Client: This site on a Streptomyces RelE/ParE family toxin, from a type II toxin-antitoxin system, sets exposed hydrophobic strands among aspartates and arginines. How does an 88-residue minibinder cover the greasy patch while accommodating those charges?

The target: MSADWHWDYDPDHEHVAGGIPGHVVAEVERLASQLVDLARTGIDVSDFGNGPRPGGLRRMDAAGGWFYFLVAPRATLIIIVRIVPPFDAL

The starting binder: SEEEELEEEIEELMEEMAPVPDIDPEEFIELAEVYVSNLPYSEAALREFARLMRELRESDDPREMLRIARRLLRFRAESIARKILRRR

Folding the sequences together gives this model.
């Protein structure tokens, strides 16, 4: 059932997004929501973004920086673990 | 028991997220650092993280690098597993 897909931060919003400029966080969350929407339609999102193949870890550009996420298909979960804002947003 | 449920969830996550061999060593080190980024650490966990990262950077053997990265990934897998189980 692809409709069960969600995204979340790990360990939580404060550890990952705390101290990150608000417009960067907003774009990351918009992109994560788009990934979830695609996964809910049955599209395999495990290959979206960029990265070497080990560990299932992916990265995606956002707001001039990038973020790292994991796809856990059994849990129908996309997990954001780190946001790297652009230098000029600091 | 709760510990048994946690271990089962960790192992399932590890199977889904485990790195594969045949990657560039520098990309492998970058990934390993991300596996543990932003996680809250006890003092013991910080020591284990530092030891594992040192071993990873010093290794020339892709299979040993893979074993070390799996141990680092476990920090992340436990955090996610606890999150999943709390929602049930």
């Amino acid at each position: 059932m692809s409709a069960d897909w969600h995204w979340d931060y790990d360990p939580d919003h404060e550890h990952v997004a705390g101290g990150i400029p608000g417009h960067v966080v907003a774009e990351v969350e918009r992109l994560a929501s788009q990934l979830v929407d695609l996964a809910r339609t049955g599209i395999d999102v495990s290959d979206f973004g960029n990265g070497p193949r080990p560990g299932g870890l992916r990265r995606m550009d956002a707001a001039g920086g990038w973020f790292y996420f994991l796809v856990a298909p059994r849990a129908t979960l996309i997990i954001i673990v780190r946001i790297v804002p652009p230098f000029d947003a600091l | 028991s709760e510990e048994e449920e946690l271990e089962e969830e960790i192992e399932e996550l590890m199977e889904e997220m485990a790195p594969v061999p045949d990657i560039d060593p520098e990309e492998f080190i970058e990934l390993a650092e991300v596996y543990v980024s932003n996680l809250p650490y006890s003092e013991a966990a910080l020591r284990e993280f530092a030891r594992l990262m040192r071993e990873l950077r010093e290794s020339d053997d892709p299979r040993e690098m893979l074993r070390i990265a799996r141990r680092l990934l476990r920090f992340r897998a436990e955090s996610i597993a606890r999150k999943i189980l709390r929602r049930r």

Consultant: All structures and outcomes here are computed predictions, untested by experiment. Each round is compared with the reference, the best binder so far.

Client: S59T changes a binder loop residue with no steady target contact. Does it enhance predicted affinity?

Consultant: No, it is comparable, and the reference stays. Threonine also makes no lasting contact.

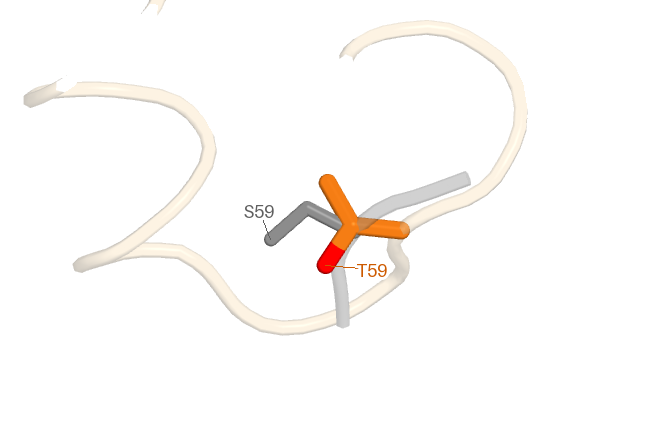
S59T, with the old side chain gray and the new orange; target residues, blue elsewhere, are too distant to draw. In every panel, a dashed line is a polar contact in that particular model; only those that persist from model to model count as bonds in the text.

Client: In M17Q/L39Y/R76M, helix 1's M17 touches target L70, and loop residue L39 grazes target D10 and P11. Helix 4's R76 salt-bridges target D10, hydrogen-bonds its backbone and touches target L70 and V81. Is binding raised, lowered or preserved?

Consultant: Predicted binding is sharply lowered, with no reliable placement. Losing the salt bridge may contribute, but the substitutions are confounded.

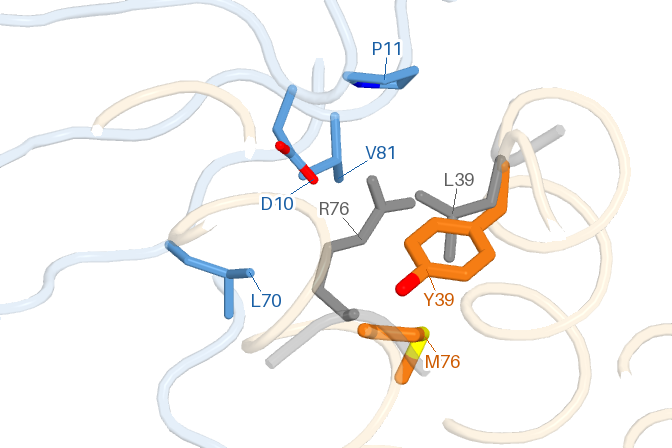
R76M and L39Y overlaid on the reference pose, near target D10, P11, L70 and V81.

Client: Would P19L, at a loop position without steady target contact, change binding?

Consultant: Yes, it is predicted to be far weaker, and the pose becomes uncertain. Contacts don't explain this; perhaps proline's rigid ring shapes the loop.

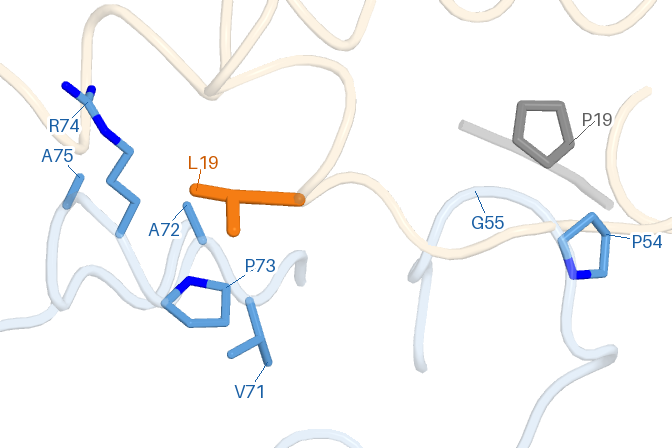
P19L overlaid on the reference pose, near target P54, G55 and V71 through A75.

Client: M17T/R76F/I80N replaces the same M17 and R76, plus helix 4's I80, which rests against target D10 and I79. Is the binder stickier?

Consultant: No, it is modelled as far less sticky, without a dependable pose. Losing both charge pairing and hydrophobic surface is a plausible cause.

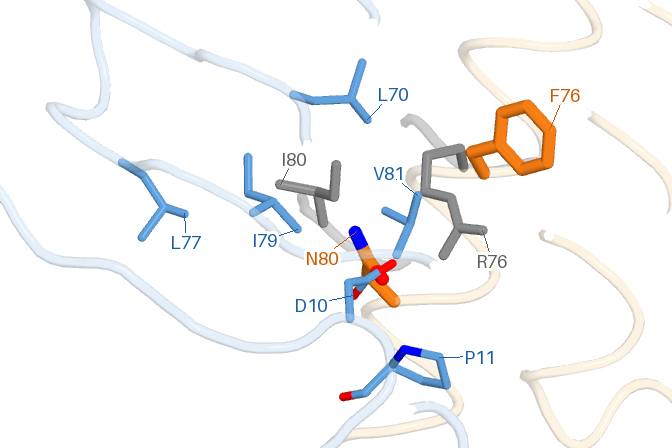
I80N and R76F overlaid on the reference pose, near target D10, L70, I79 and V81.

Client: Binder loop residue N38 touches target H15 and V16 and hydrogen-bonds the backbone of target V81. N38I would impair recognition: true?

Consultant: True, predicted recognition suffers greatly. Isoleucine only brushes target P11 and R82. Its side chain cannot hydrogen-bond, so the amide probably supplies an anchor.

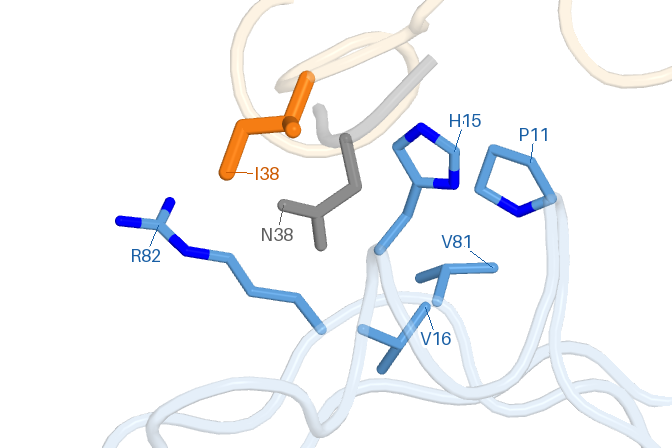
N38I near target P11, H15, V16, V81 and R82.

Client: Helix 1's E16 touches target A72 and R74, hydrogen-bonding the latter's backbone, while helix 4's I84 meets target A75. Does E16F/I84L enhance affinity?

Consultant: No, computed affinity is greatly diminished, and no trustworthy pose emerges. The rigid ring may fit poorly, though leucine could also be responsible.

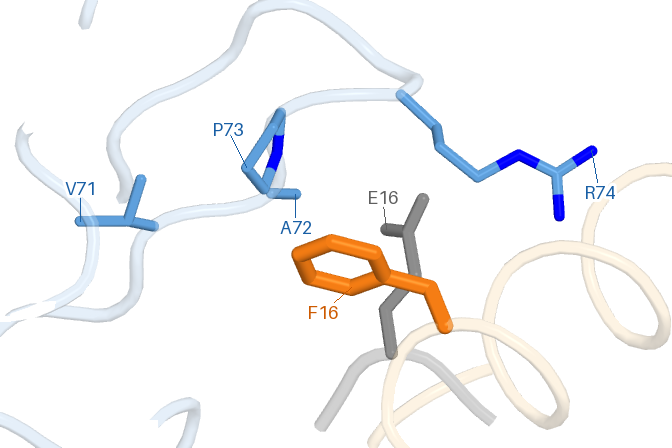
E16F near target V71, A72, P73 and R74.

Client: E16D/R76Q shortens the acid beside target R74 and removes the charge facing target D10. Does it raise, lower or preserve binding?

Consultant: It lowers predicted binding. Binder D16 gains a salt bridge to target R74, and binder Q76 still hydrogen-bonds target D10, but binder N38 loses target H15 and V16. The new ion pair apparently cannot offset the losses.

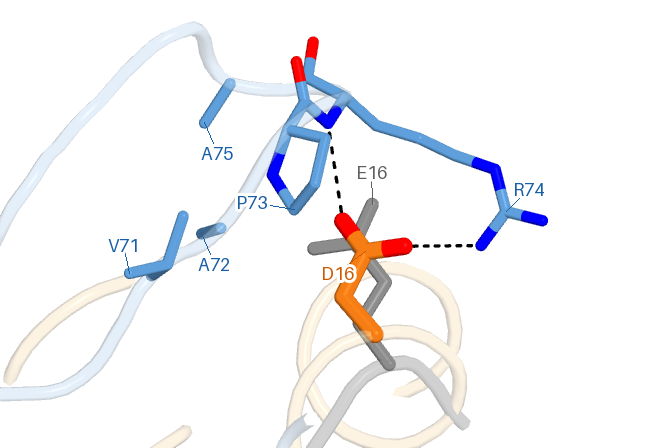
E16D near target A72, P73 and R74.

Client: E16M/L31I changes that same glutamate and helix 2's L31, which lies against target P52 and L57. Would it bind differently?

Consultant: Yes, more strongly in the prediction, and it becomes the reference. Binder M16 reaches target L70, and its backbone hydrogen-bonds target R53. Binder I31 keeps leucine's partners, while binder Y35 gains target L70. Flexible methionine may suit this hydrophobic surface, though neither substitution is isolated.

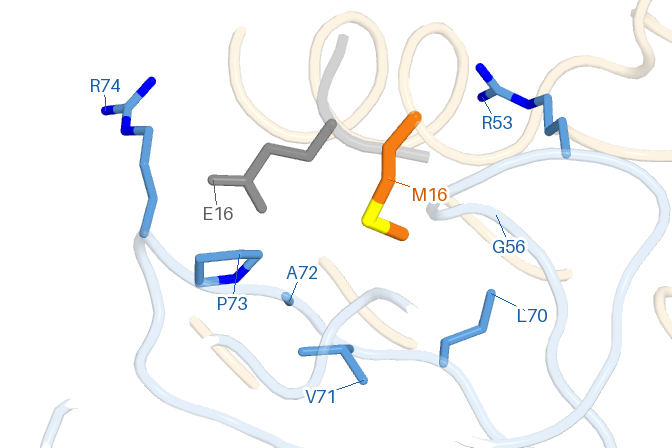
E16M near target R53, L70, A72 and R74.

Client: Binder loop residue V20 leans on target R53. Does V20P make the binder stickier?

Consultant: No, it is predicted to be about equally sticky and is not kept. Proline adds target P52 while binder I23 loses it, possibly an even trade.

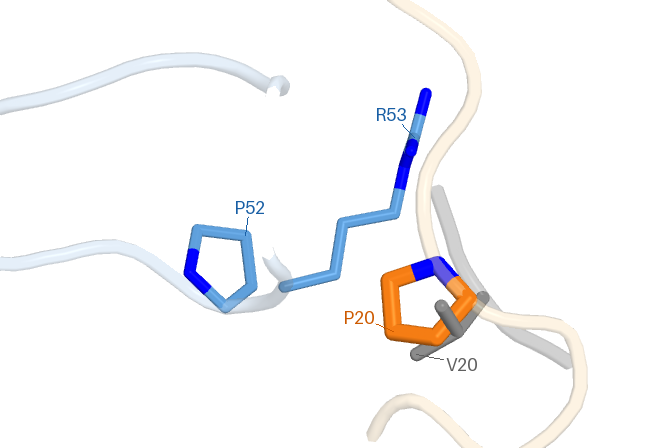
V20P near target P52 and R53.

Client: N38L/I80V/K83L alters N38 by target V81, I80 by target I79, and helix 4's K83, which salt-bridges target D8 and hydrogen-bonds the target backbone at Y9 and P11. Is it true that recognition would suffer?

Consultant: True, modelled recognition is impaired. Binder V80 keeps isoleucine's partners, L38 meets target R82, and L83 touches target D8, L77 and I79. Binder R87 takes over the salt bridge, but the leucines replace none of the hydrogen bonds, a likely cost.

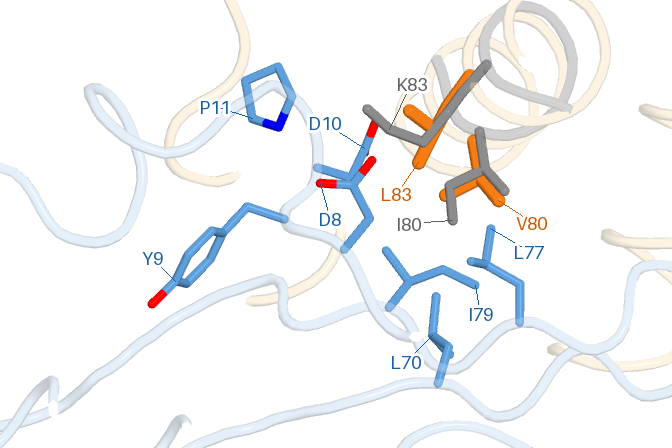
K83L and I80V near target D8, D10, L77 and I79.

Client: Helix 2's E27 only skims target P52. Does E27F enhance affinity?

Consultant: No, expected affinity is comparable, so the reference stands. The ring settles against target P52, but binder I31 loses target L57, perhaps cancelling the gain.

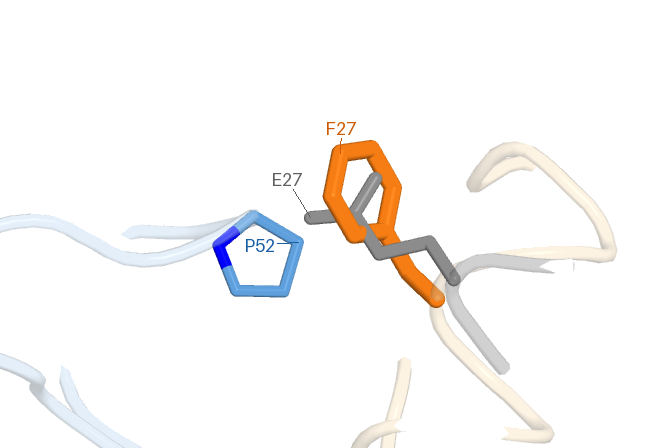
E27F beside target P52.

Client: A18E/N38F/R76L changes loop residue A18, whose backbone hydrogen-bonds target R53, along with the partners of target V81 and D10. Does binding rise, fall or hold?

Consultant: Predicted binding falls steeply, and the pose shifts. Binder E18 keeps the backbone bond, but F38 touches only target P11, and L76 only target V81. Helix 2 loses contacts with target P52 and L57. Removing two polar anchors probably lets the binder slide.

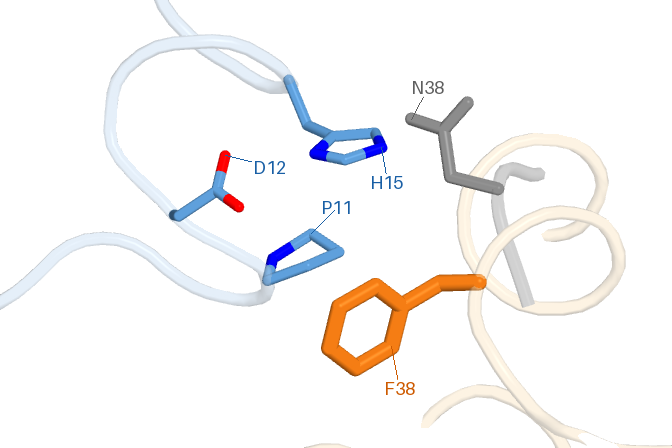
N38F near target P11, D12 and H15, with the old binder overlaid on the new pose.

Client: Would F49V, in helix 3 and without steady target contact, alter binding?

Consultant: Yes, binding is predicted to strengthen, making this the reference. Valine has no steady contact either, so the interface offers no explanation. Packing within the binder may change.

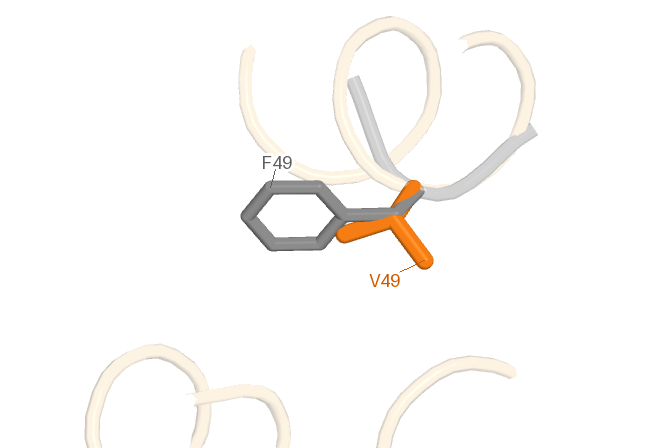
F49V, with no target residue close enough to draw.

Client: R76L alone replaces the arginine paired with target D10 and touching target V81. Is that stickier?

Consultant: No, it is modelled as less sticky. Leucine keeps target V81 but loses both bonds to D10, and helix 2 loses contacts with target L57. New contacts from binder I80 and R87 to target L70 and L77 seem inadequate substitutes for charge pairing.

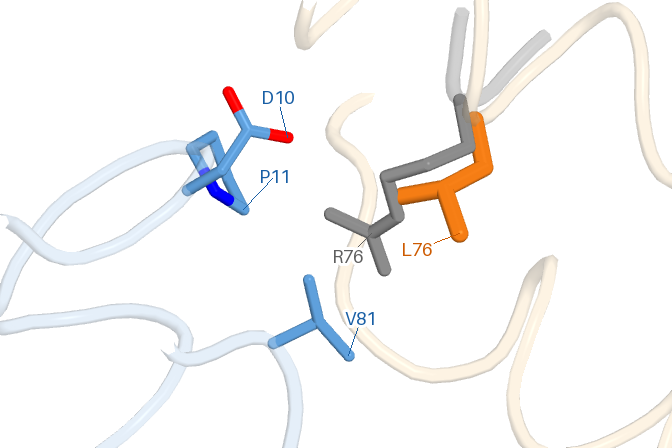
R76L near target D10, P11 and V81.

Client: V20P/F28L/I31L changes V20 beside target R53, helix 2's F28, which lacks steady target contact, and I31 against target P52 and L57. Recognition would be impaired: true?

Consultant: Not true; predicted recognition improves, and all three enter the reference. Binder P20 touches target P52 and R53, L31 keeps only target L57, and L28 has no steady partner. Binder R87 gains target L77, while binder V34 and Y35 shed contacts. V20P alone is neutral on an earlier reference, so the helix 2 substitutions or the combination may matter.

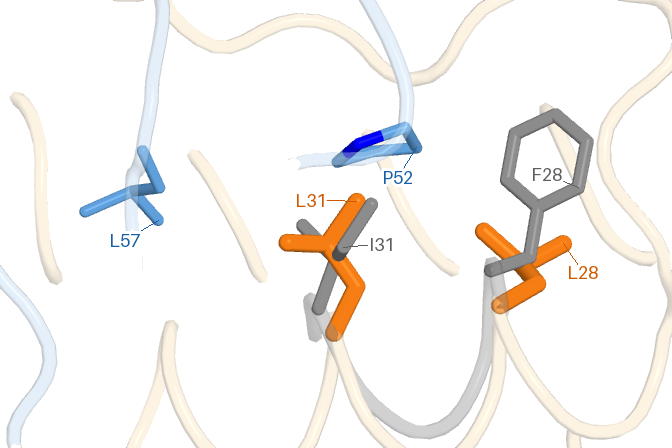
I31L and F28L near target P52 and L57.

Client: In L13Y/R76V/R87D, helix 1's L13 grazes target L70, R76 pairs with target D10, and helix 4's R87 touches target L77. Is affinity enhanced?

Consultant: No, predicted affinity is greatly diminished, with no credible placement. Removing two positive charges and adding an acid near the target's aspartates is plausibly unfavorable, though tyrosine may contribute.

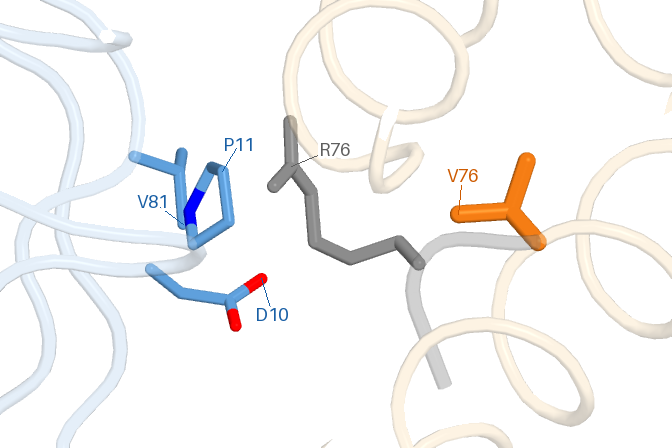
R76V overlaid on the reference pose, near target D10, P11 and V81.

Client: Does A18E alone, at the loop's backbone bond to target R53, raise, lower or preserve binding?

Consultant: It preserves predicted binding and is not carried forward. The bond persists, presumably because it needs no particular side chain.

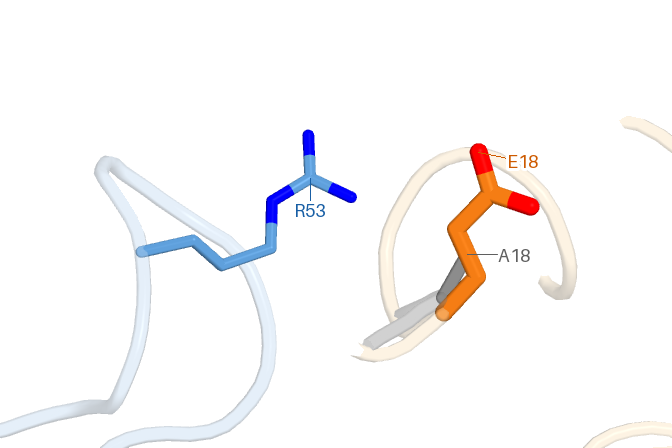
A18E beside target R53.

Client: Which design is best overall?

Consultant: E16M/V20P/F28L/F49V, with position 31 back to leucine, is predicted to bind far better than the start, with a confidently modelled interface.

Its sequence: SEEEELEEEIEELMEMMAPPPDIDPEELIELAEVYVSNLPYSEAALREVARLMRELRESDDPREMLRIARRLLRFRAESIARKILRRR

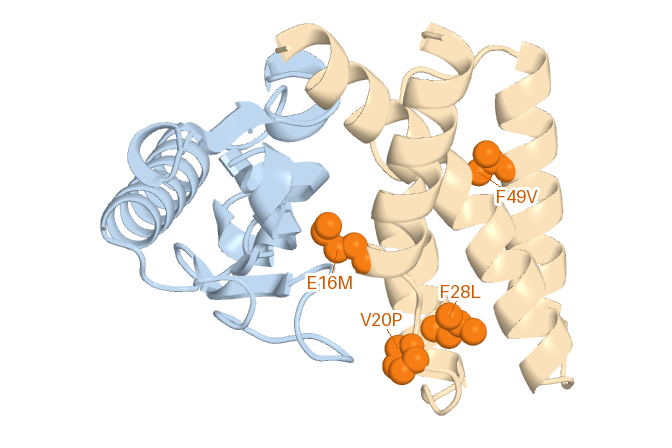
The whole complex, with the target pale blue, the binder pale orange and side chains differing from the start as orange spheres.

Client: What does this target want from a binder?

Consultant: The predictions favor polar anchors around a hydrophobic center. Single substitutions support binder R76, whose positive charge meets target D10, and binder N38, a small amide bonding to the backbone of target V81. Binder K83 against target D8 looks useful too, on less direct evidence.

The favored design covers target L70 with flexible M16 and M17, target L57 with L31 and Y35, and target I79 with I80. Binder P19 and V49 are preferred despite lacking steady contacts. The predictions argue against hydrophobic replacements at binder positions 38 and 76, leucine at 19 and, more tentatively, an aromatic ring at 16.